The target is KhpA, a bacterial RNA-binding protein; the sequence used here may cover just one domain of it. The site spans a helical face, the neighbouring strands and nearby loops, and mixes basic side chains with exposed hydrophobic ones. The binder is an antibody Fv.

Target sequence: MTEARNSDPASLVEYIARSLVRNPDDVQVLPVKSPASLILELRVNKDDIGMIIGKGGRIAKAVRVLLNAISVKKIILDDGREERYQKVLLEIVDEA

Starting design: VH: EVKLVESEGGLVQPGSSMKFSCTASGFFFDQYWMAWVRQVPGKGLEWVANIEGLSLYIDYLDSLKSRFIISRDNAKNILYLQMSSLKSEDTATYYCARSGPIGRGFYWGQGTTLTVSS VL: DIVMTQSQKFMSTSVGDRVSVTCKASQNINNFLAWYQQKPGQSPKALIYSASNRYSGVPDRFTGSGSGTDFTLTINNVQSEDLAYFCQQTYNFPFTFGGGTKLEIK

Modelled complex:
């Protein structure tokens, strides 16, 4: 089950975020769906937000460029079905 | 503090062109979607267009997309709306807005008024 | 396009009252609804996002509720500056607005 989800945009963001932060176990990616857009809400430890954004926002920008460039904008559901979207968007959630 | 200031409005004749700018401060401009929304006298609010932080996605109200162009200059923190072939029904107060992703609301500028009249 | 309907264009009330402003979507928009306050001559100010979440600095006398197609903004302890309220769906383009509800303060 989890192996099938490693090929989608949410898994990509999770992998990148876990590789960049000091607290990888606090990384959460929640897909939020609309008819045309998949929004990936990324939550990290509050002390790691700067690492995800980067100097001048350059890390967050790079992730958004990658998500725009991927050829297959979809998620794979637990039952194996695919939902496709015109856009995949990143939101870095800062609730402080 | 987040601040959005639209350029001065005006009175123009039908068929004319006009360009609004919006100067943004108080936030990392290129991290946010930006939008234009207009408020037509007596008719209420109408979303015009939005643009992703790096211009990777641009969306328009279908009826306007042949005449209106949204753009941004991230080096200067300025949002633009180029309007051409203006009609009397384009008369409105135009708001620059910082938008979030879908599911979030807008932070609004002060507004600027366009009047299209012969 | 998703039509947002605020059936009560005007509501008479008094300072200190509790009022409910309603908004109905023409289709399911989940919780993708925002509420704004607008005073005469001013730009809209955000109150609520995602149907029920208050923006920072918004008093807790404003409460958003609902999901799907039927949404309510409840205003407790109405004050003299509580003038007009608009809903907006943020589910799909074009992002459409309700026609607004103006409170007439006695």
């Amino acid at each position: 089950m989890t192996e099938a989800r490693n090929s989608d945009p949410a898994s990509l963001v999770e992998y990148i975020a876990r590789s960049l932060v000091r607290n990888p176990d606090d990384v959460q990616v929640l897909p939020v769906k609309s008819p045309a857009s998949l929004i990936l809400e990324l939550r990290v430890n509050k002390d790691d937000i700067g690492m995800i954004i980067g100097k001048g926002g350059r890390i967050a920008k790079a992730v958004r460029v990658l998500l725009n460039a991927i050829s297959v904008k979809k998620i794979i559901l637990d039952d194996g079905r695919e939902e496709r979207y015109q856009k995949v968007l990143l939101e870095i959630v800062d609730e402080a | 503090e987040v601040k959005l200031v639209e350029s001065e409005g005006g009175l123009v004749q039908p068929g004319s062109s006009m360009k609004f700018s919006c100067t943004a401060s108080g936030f990392f401009f290129d991290q946010y979607w930006m939008a234009w929304v207009r408020q037509v006298p007596g008719k209420g609010l109408e979303w015009v267009a939005n643009i992703e932080g790096l211009s990777l996605y641009i969306d328009y109200l279908d009826s306007l997309k042949s005449r209106f162009i949204i753009s941004r200059d991230n080096a200067k923190n300025i949002l633009y709306l180029q309007m051409s072939s203006l009609k009397s029904e384009d008369t409105a107060t135009y708001y620059c807005a910082r938008s979030g992703p879908i599911g979030r609301g807008f932070y609004w500028g002060q507004g600027t008024t366009l009047t299209v009249s012969s | 396009d998703i039509v947002m309907t605020q059936s009560q264009k005007f509501m008479s009330t008094s300072v200190g009252d509790r009022v409910s402003v309603t908004c109905k979507a023409s289709q399911n928009i989940n919780n993708f609804l925002a509420w704004y306050q607008q005073k005469p001559g001013q730009s809209p100010k955000a109150l609520i996002y995602s149907a029920s979440n208050r923006y920072s600095g918004v008093p807790d006398r404003f409460t958003g509720s609902g999901s799907g197609t039927d949404f309510t903004l409840t205003i407790n302890n109405v004050q003299s500056e509580d003038l007009a309220y608009f809903c907006q769906q943020t589910y799909n383009f074009p992002f459409t607005f309700g026609g607004g509800t103006k409170l007439e303060i006695k």

All structures and outcomes here are computed predictions, and none has been tested at the bench. Residues are numbered sequentially along each chain, not by an antibody scheme. Each candidate is made from, and compared with, the best design so far, called the baseline.

## Candidate 1

Heavy-chain Y57T with light-chain N92A ranks far lower than the starting design. In the baseline, Y57 in CDR-H2 hydrogen-bonds to target N68 and lies against N68, K87 and L89, while N92 in CDR-L3 touches target P35. The candidate has no reliable predicted placement. Both side chains shrink and may no longer reach their partners, but their effects cannot be separated.

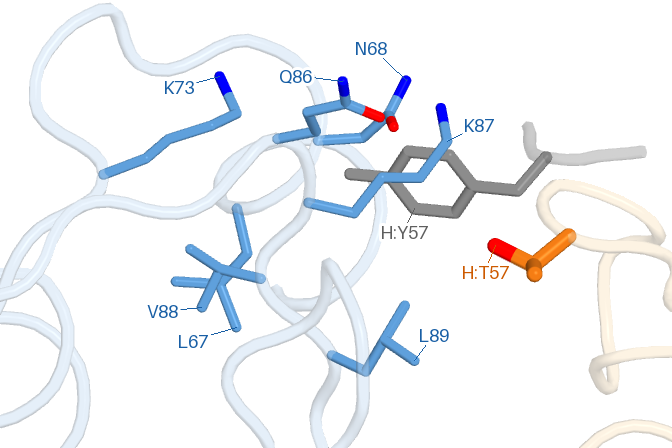
Heavy-chain Y57T, with the old side chain in gray, the new one in orange and target residues, including N68, K87 and L89, in blue. Dashes in these pictures mark polar contacts in a single prediction; the discussion ignores those that don't recur across predictions.

## Candidate 2

With heavy-chain Y57L and R104K, predicted affinity falls sharply. Leucine is hydrophobic but lacks the tyrosine's ring and hydroxyl. Lysine keeps the charge of R104, which forms salt bridges from CDR-H3 to target E41 and E91, but offers fewer hydrogen bonds. The modelled complex is too uncertain to show which difference matters.

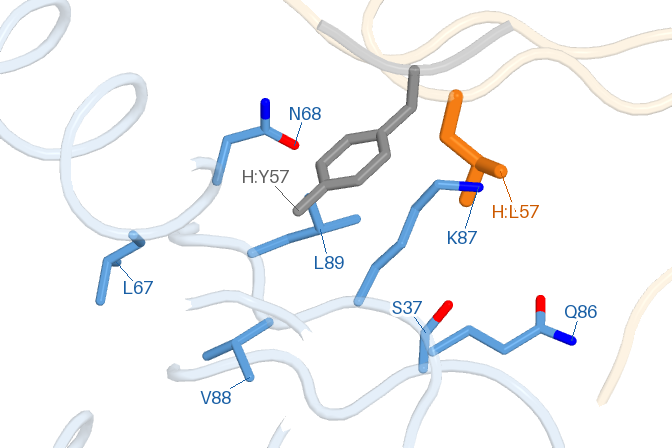
Heavy-chain Y57L beside target N68, K87 and L89.

## Candidate 3

The heavy-chain pair Q31H and D59Y is predicted to be severely damaging. Q31 in CDR-H1 hydrogen-bonds to target R64 and the backbone of G57, and D59 in CDR-H2 forms a salt bridge with target K87. Tyrosine cannot supply that negative charge, which is one plausible cause, although no dependable structure emerges to confirm it.

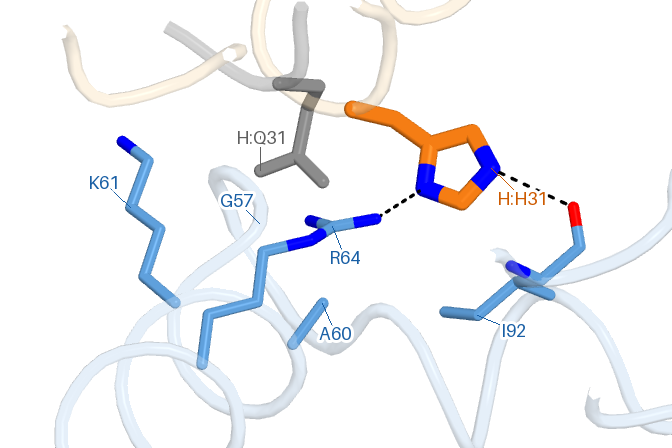
Heavy-chain Q31H with target G57, K61 and R64.

## Candidate 4

Heavy-chain D30E with Y57F is far inferior by the score. D30 rests against target K61 and forms a salt bridge with it, while Y57 hydrogen-bonds to target N68. The replacements only add a methylene and remove a hydroxyl, yet the Fv can no longer be placed with confidence. The length of the acid, the hydroxyl or both may matter.

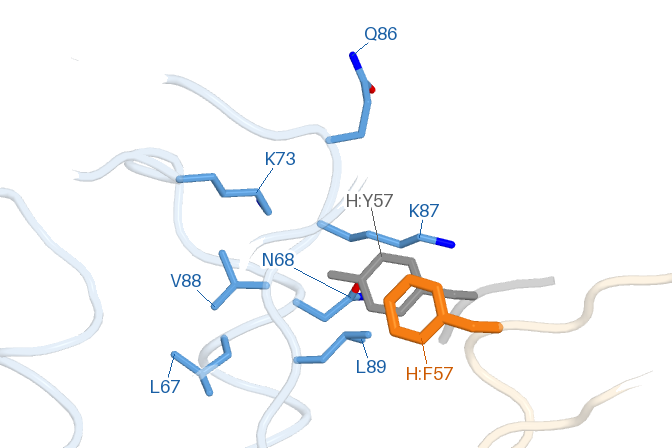
Heavy-chain Y57F near target N68, K87, V88 and L89.

## Candidate 5

Light-chain F93I raises predicted affinity and gives a new baseline. The phenylalanine in CDR-L3 only grazes target K87, and the isoleucine makes no lasting contact with the target. Elsewhere, heavy-chain P101 loses its contact with target I39. The gain belongs to this single replacement, but the contacts do not explain it.

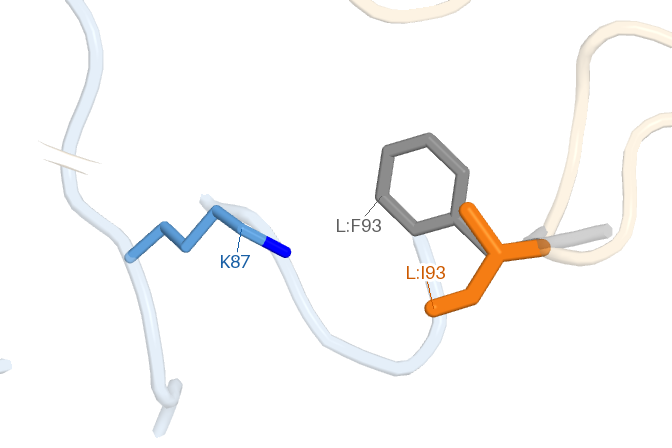
Light-chain F93I and target K87.

## Candidate 6

Heavy-chain Q31F and I102P together rank higher, and both are carried forward. Where Q31 offers a hydrogen bond to target R64, F31 lies against A60 and R64 and makes a backbone hydrogen bond to R64. In CDR-H3, P102 keeps the isoleucine's contact with target I39 and adds S37, while heavy-chain P101 regains target I39. Broader packing on the helix or a stiffer loop could each account for the gain.

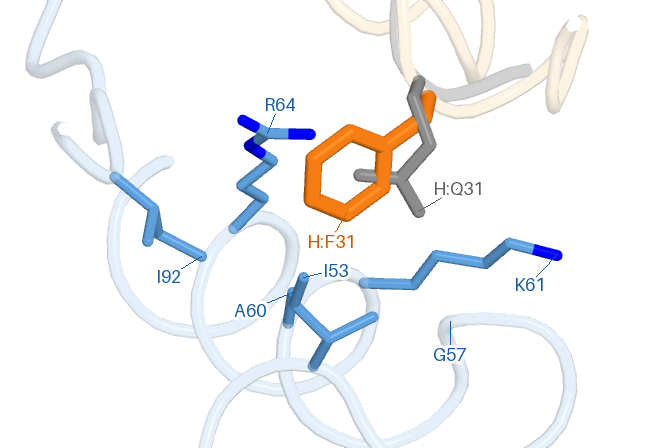
Heavy-chain Q31F beside target A60, K61 and R64.

## Candidate 7

Combining heavy-chain L56I with Y57F greatly decreases predicted affinity. In the baseline, L56 sits against target R64, V65 and N68, and Y57 now hydrogen-bonds to the backbone of target V88 as well as to N68. The candidate yields no trustworthy arrangement. This second setback involving Y57F suggests that the hydroxyl matters, though isoleucine's different branching could also disturb the fit.

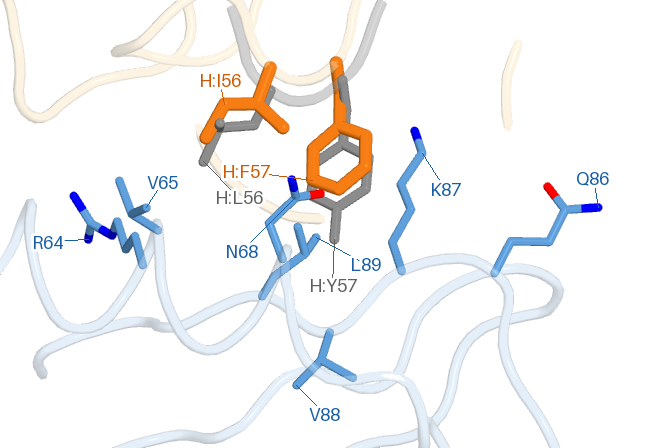
Heavy-chain L56I and Y57F with target R64, V65, N68 and V88.

## Candidate 8

Heavy-chain L54I with L56M ranks far lower. Both CDR-H2 positions keep their target partners: K61 for position 54, and R64, V65 and N68 for position 56. Heavy-chain F31 even gains a contact with target I92, but heavy-chain Y57 loses its hydrogen bond to the target V88 backbone. The altered shapes may shift the loop enough to break that bond.

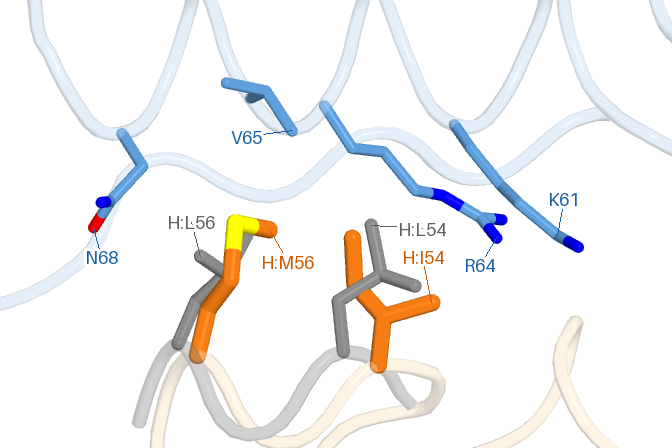
Heavy-chain L54I and L56M alongside target K61, R64, V65 and N68.

## Candidate 9

With heavy-chain Y57G and D59Y, predicted affinity falls steeply. Glycine removes the entire side chain that lies across target N68, K87 and L89, and tyrosine at position 59 removes the charge that pairs with K87. No reliable complex is predicted, so a new aromatic ring two positions along does not appear to make up for these losses.

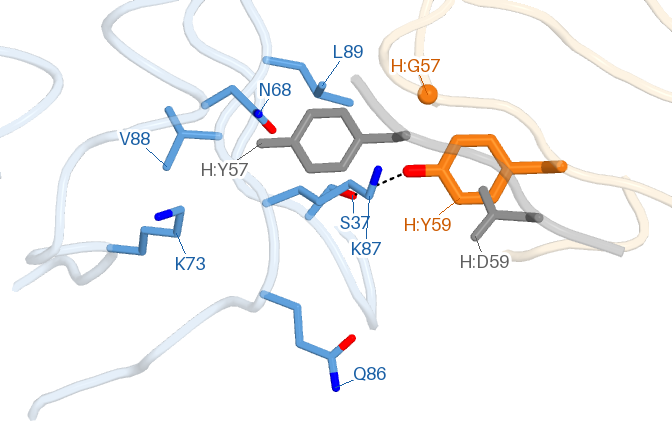
Heavy-chain Y57G and D59Y near target N68, K87 and L89.

## Candidate 10

Heavy-chain R104K with light-chain Y91F is predicted to be advantageous, and the pair joins the baseline. By this stage R104 only brushes target E91, and K104 has no persistent contact. Light-chain F91 lies against target S34 and P35 just as the tyrosine does, so that hydroxyl seems dispensable. Heavy-chain P101 again loses target I39. These contacts do not explain the gain, but R104K, also part of candidate 2, is evidently acceptable in this setting.

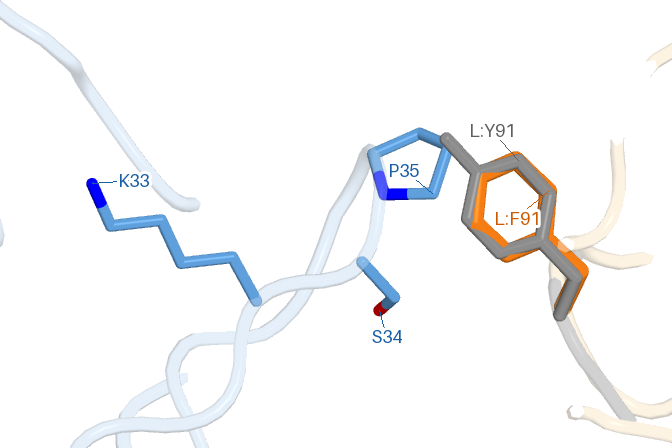
Light-chain Y91F beside target K33, S34 and P35.

## Candidate 11

Heavy-chain L56Y alone is far inferior by the score. The tyrosine still touches target V65 and N68 but gives up R64. Its neighbour, heavy-chain Y57, loses both its packing against target N68 and its hydrogen bond to the V88 backbone. The ring is probably too bulky for this spot on the helix and displaces the adjacent tyrosine.

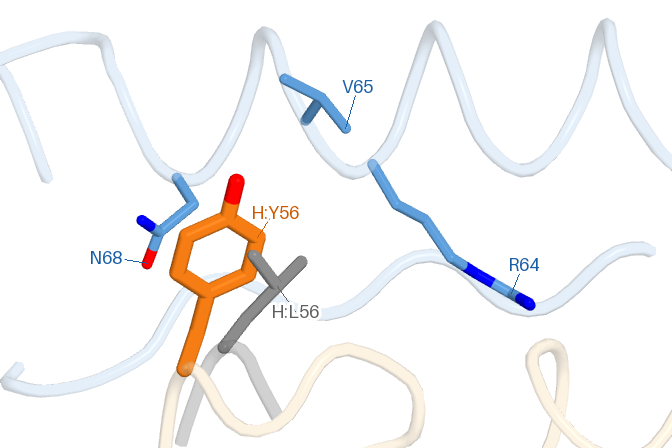
Heavy-chain L56Y with target R64, V65 and N68.

## Candidate 12

Heavy-chain L56M and P101Y bring a large decrease in predicted affinity. P101 touches only target E91, whereas Y101 also reaches I39 and L89, and M56 keeps the leucine's partners. However, the bond from heavy-chain Y57 to the target V88 backbone disappears, as in candidate 8, which shares L56M. That casts suspicion on methionine without clearing P101Y, and shows that added contacts need not improve a design.

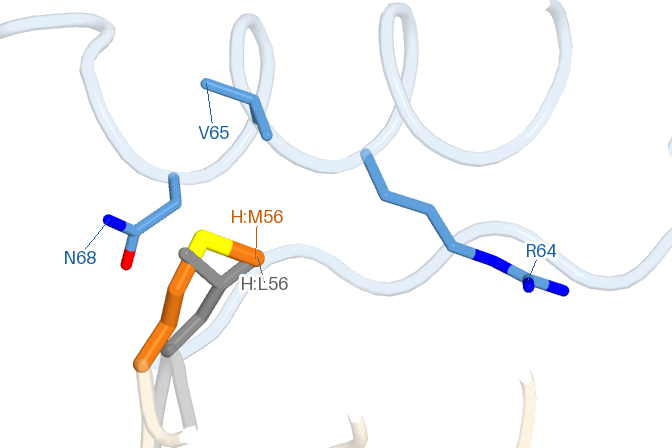
Heavy-chain L56M near target R64, V65 and N68.

## Candidate 13

With heavy-chain F31L and light-chain I93D, predicted affinity rises, and both enter the baseline. L31 keeps the backbone hydrogen bond to target R64, while its packing moves from A60 and R64 to G57 and K61. D93 lightly touches target K87, where the isoleucine has no stable contact, and light-chain F32 loses target S34. A better fit on the helix or mild attraction between the aspartate and K87 might be responsible.

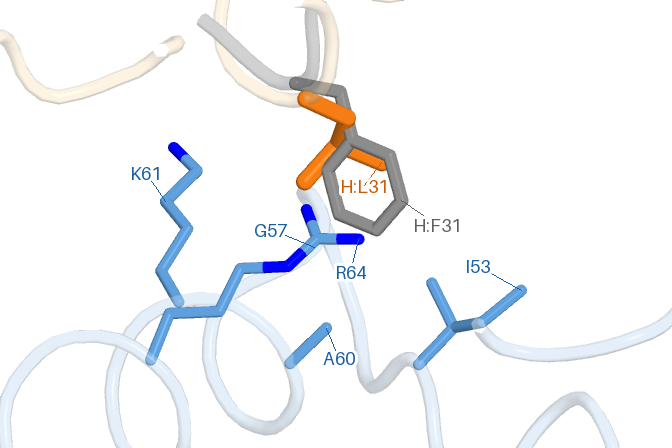
Heavy-chain F31L beside target G57, A60, K61 and R64.

## Candidate 14

The single replacement heavy-chain L56E is predicted to be highly damaging. Glutamate touches target N68 but loses R64 and V65, and forms no salt bridge with the arginine. Heavy-chain Y57 loses its hydrogen bonds to target N68 and V88, and light-chain F91 loses target S34. New contacts from heavy-chain F28, L31 and P101 to target G56, A60 and L89, respectively, do not compensate. Despite the nearby positive charge, this spot seems to call for nonpolar packing.

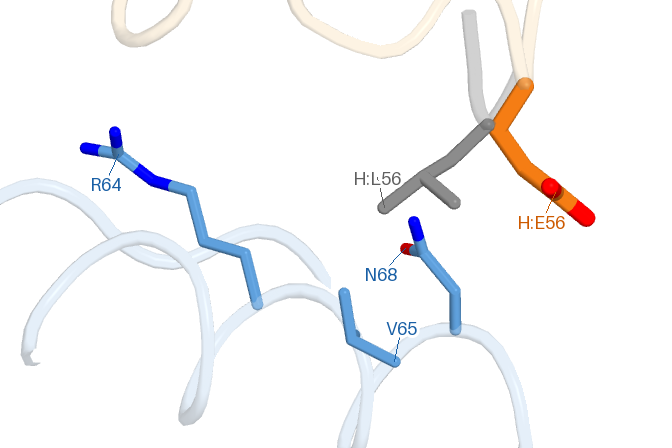
Heavy-chain L56E with target R64, V65 and N68.

## Candidate 15

Heavy-chain L56Q with D59E ranks far lower. Glutamine loses target R64 and only skims V65 and N68, while E59 preserves the salt bridge to target K87. Heavy-chain Y57 again loses its bond to target V88, and light-chain F91 its contact with target S34. The contacts point toward the polar residue at position 56, although D59E is not tested alone.

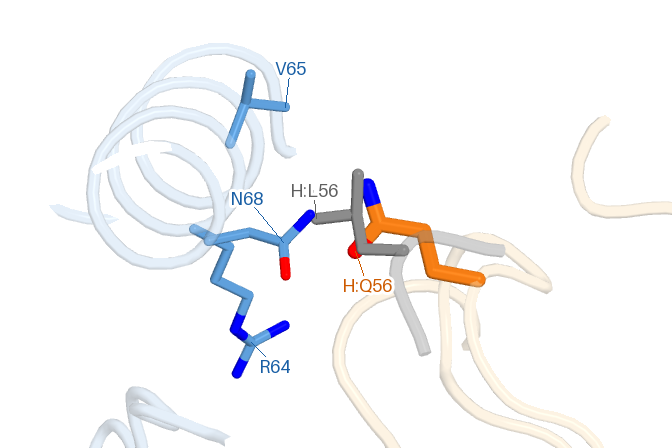
Heavy-chain L56Q alongside target R64, V65 and N68.

## The final design

Candidate 13 is the best overall and ranks far higher than the starting design, with a confidently predicted interface. Relative to the start, it carries heavy-chain Q31L, I102P and R104K, and light-chain Y91F and F93D.

Final sequence: VH: EVKLVESEGGLVQPGSSMKFSCTASGFFFDLYWMAWVRQVPGKGLEWVANIEGLSLYIDYLDSLKSRFIISRDNAKNILYLQMSSLKSEDTATYYCARSGPPGKGFYWGQGTTLTVSS VL: DIVMTQSQKFMSTSVGDRVSVTCKASQNINNFLAWYQQKPGQSPKALIYSASNRYSGVPDRFTGSGSGTDFTLTINNVQSEDLAYFCQQTFNDPFTFGGGTKLEIK

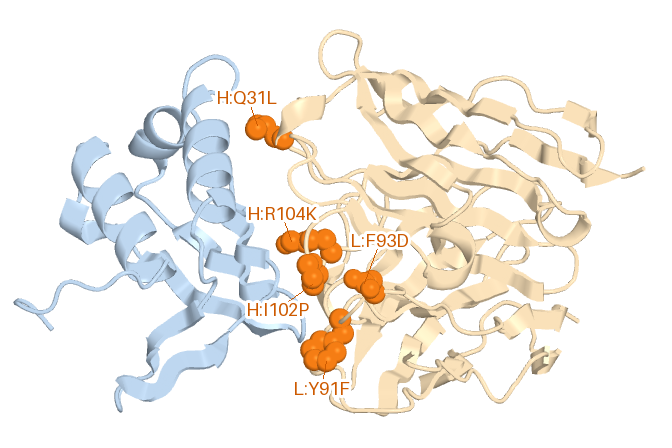
The whole final complex, with the target in pale blue, the binder in pale orange and side chains that differ from the start as orange spheres.

## What the predictions favor

The predictions favor keeping CDR-H2 as it starts. Heavy-chain position 56 prefers leucine against target R64, V65 and N68. Tyrosine and glutamate there each rank far lower alone, as do isoleucine, methionine and glutamine in pairs. Every such variant that can be placed loses the bond between heavy-chain Y57 and the target V88 backbone, suggesting that leucine helps position its neighbour. Position 57 appears to need both a ring, for target K87 and L89, and a hydrogen-bonding hydroxyl, though it is never replaced alone.

Around this core, the favored designs keep heavy-chain D30 and D59 paired with target K61 and K87, heavy-chain L54 against K61, and heavy-chain W33 against K87 and L89. The gains accompany a hydrophobic residue at heavy-chain 31, proline at heavy-chain 102 against target S37 and I39, and phenylalanine at light-chain 91 against target S34 and P35, each introduced with another replacement. Heavy-chain 104 and light-chain 93 need no firm target contact. The changes to avoid are those that disturb heavy-chain L56 and Y57, even when they look conservative.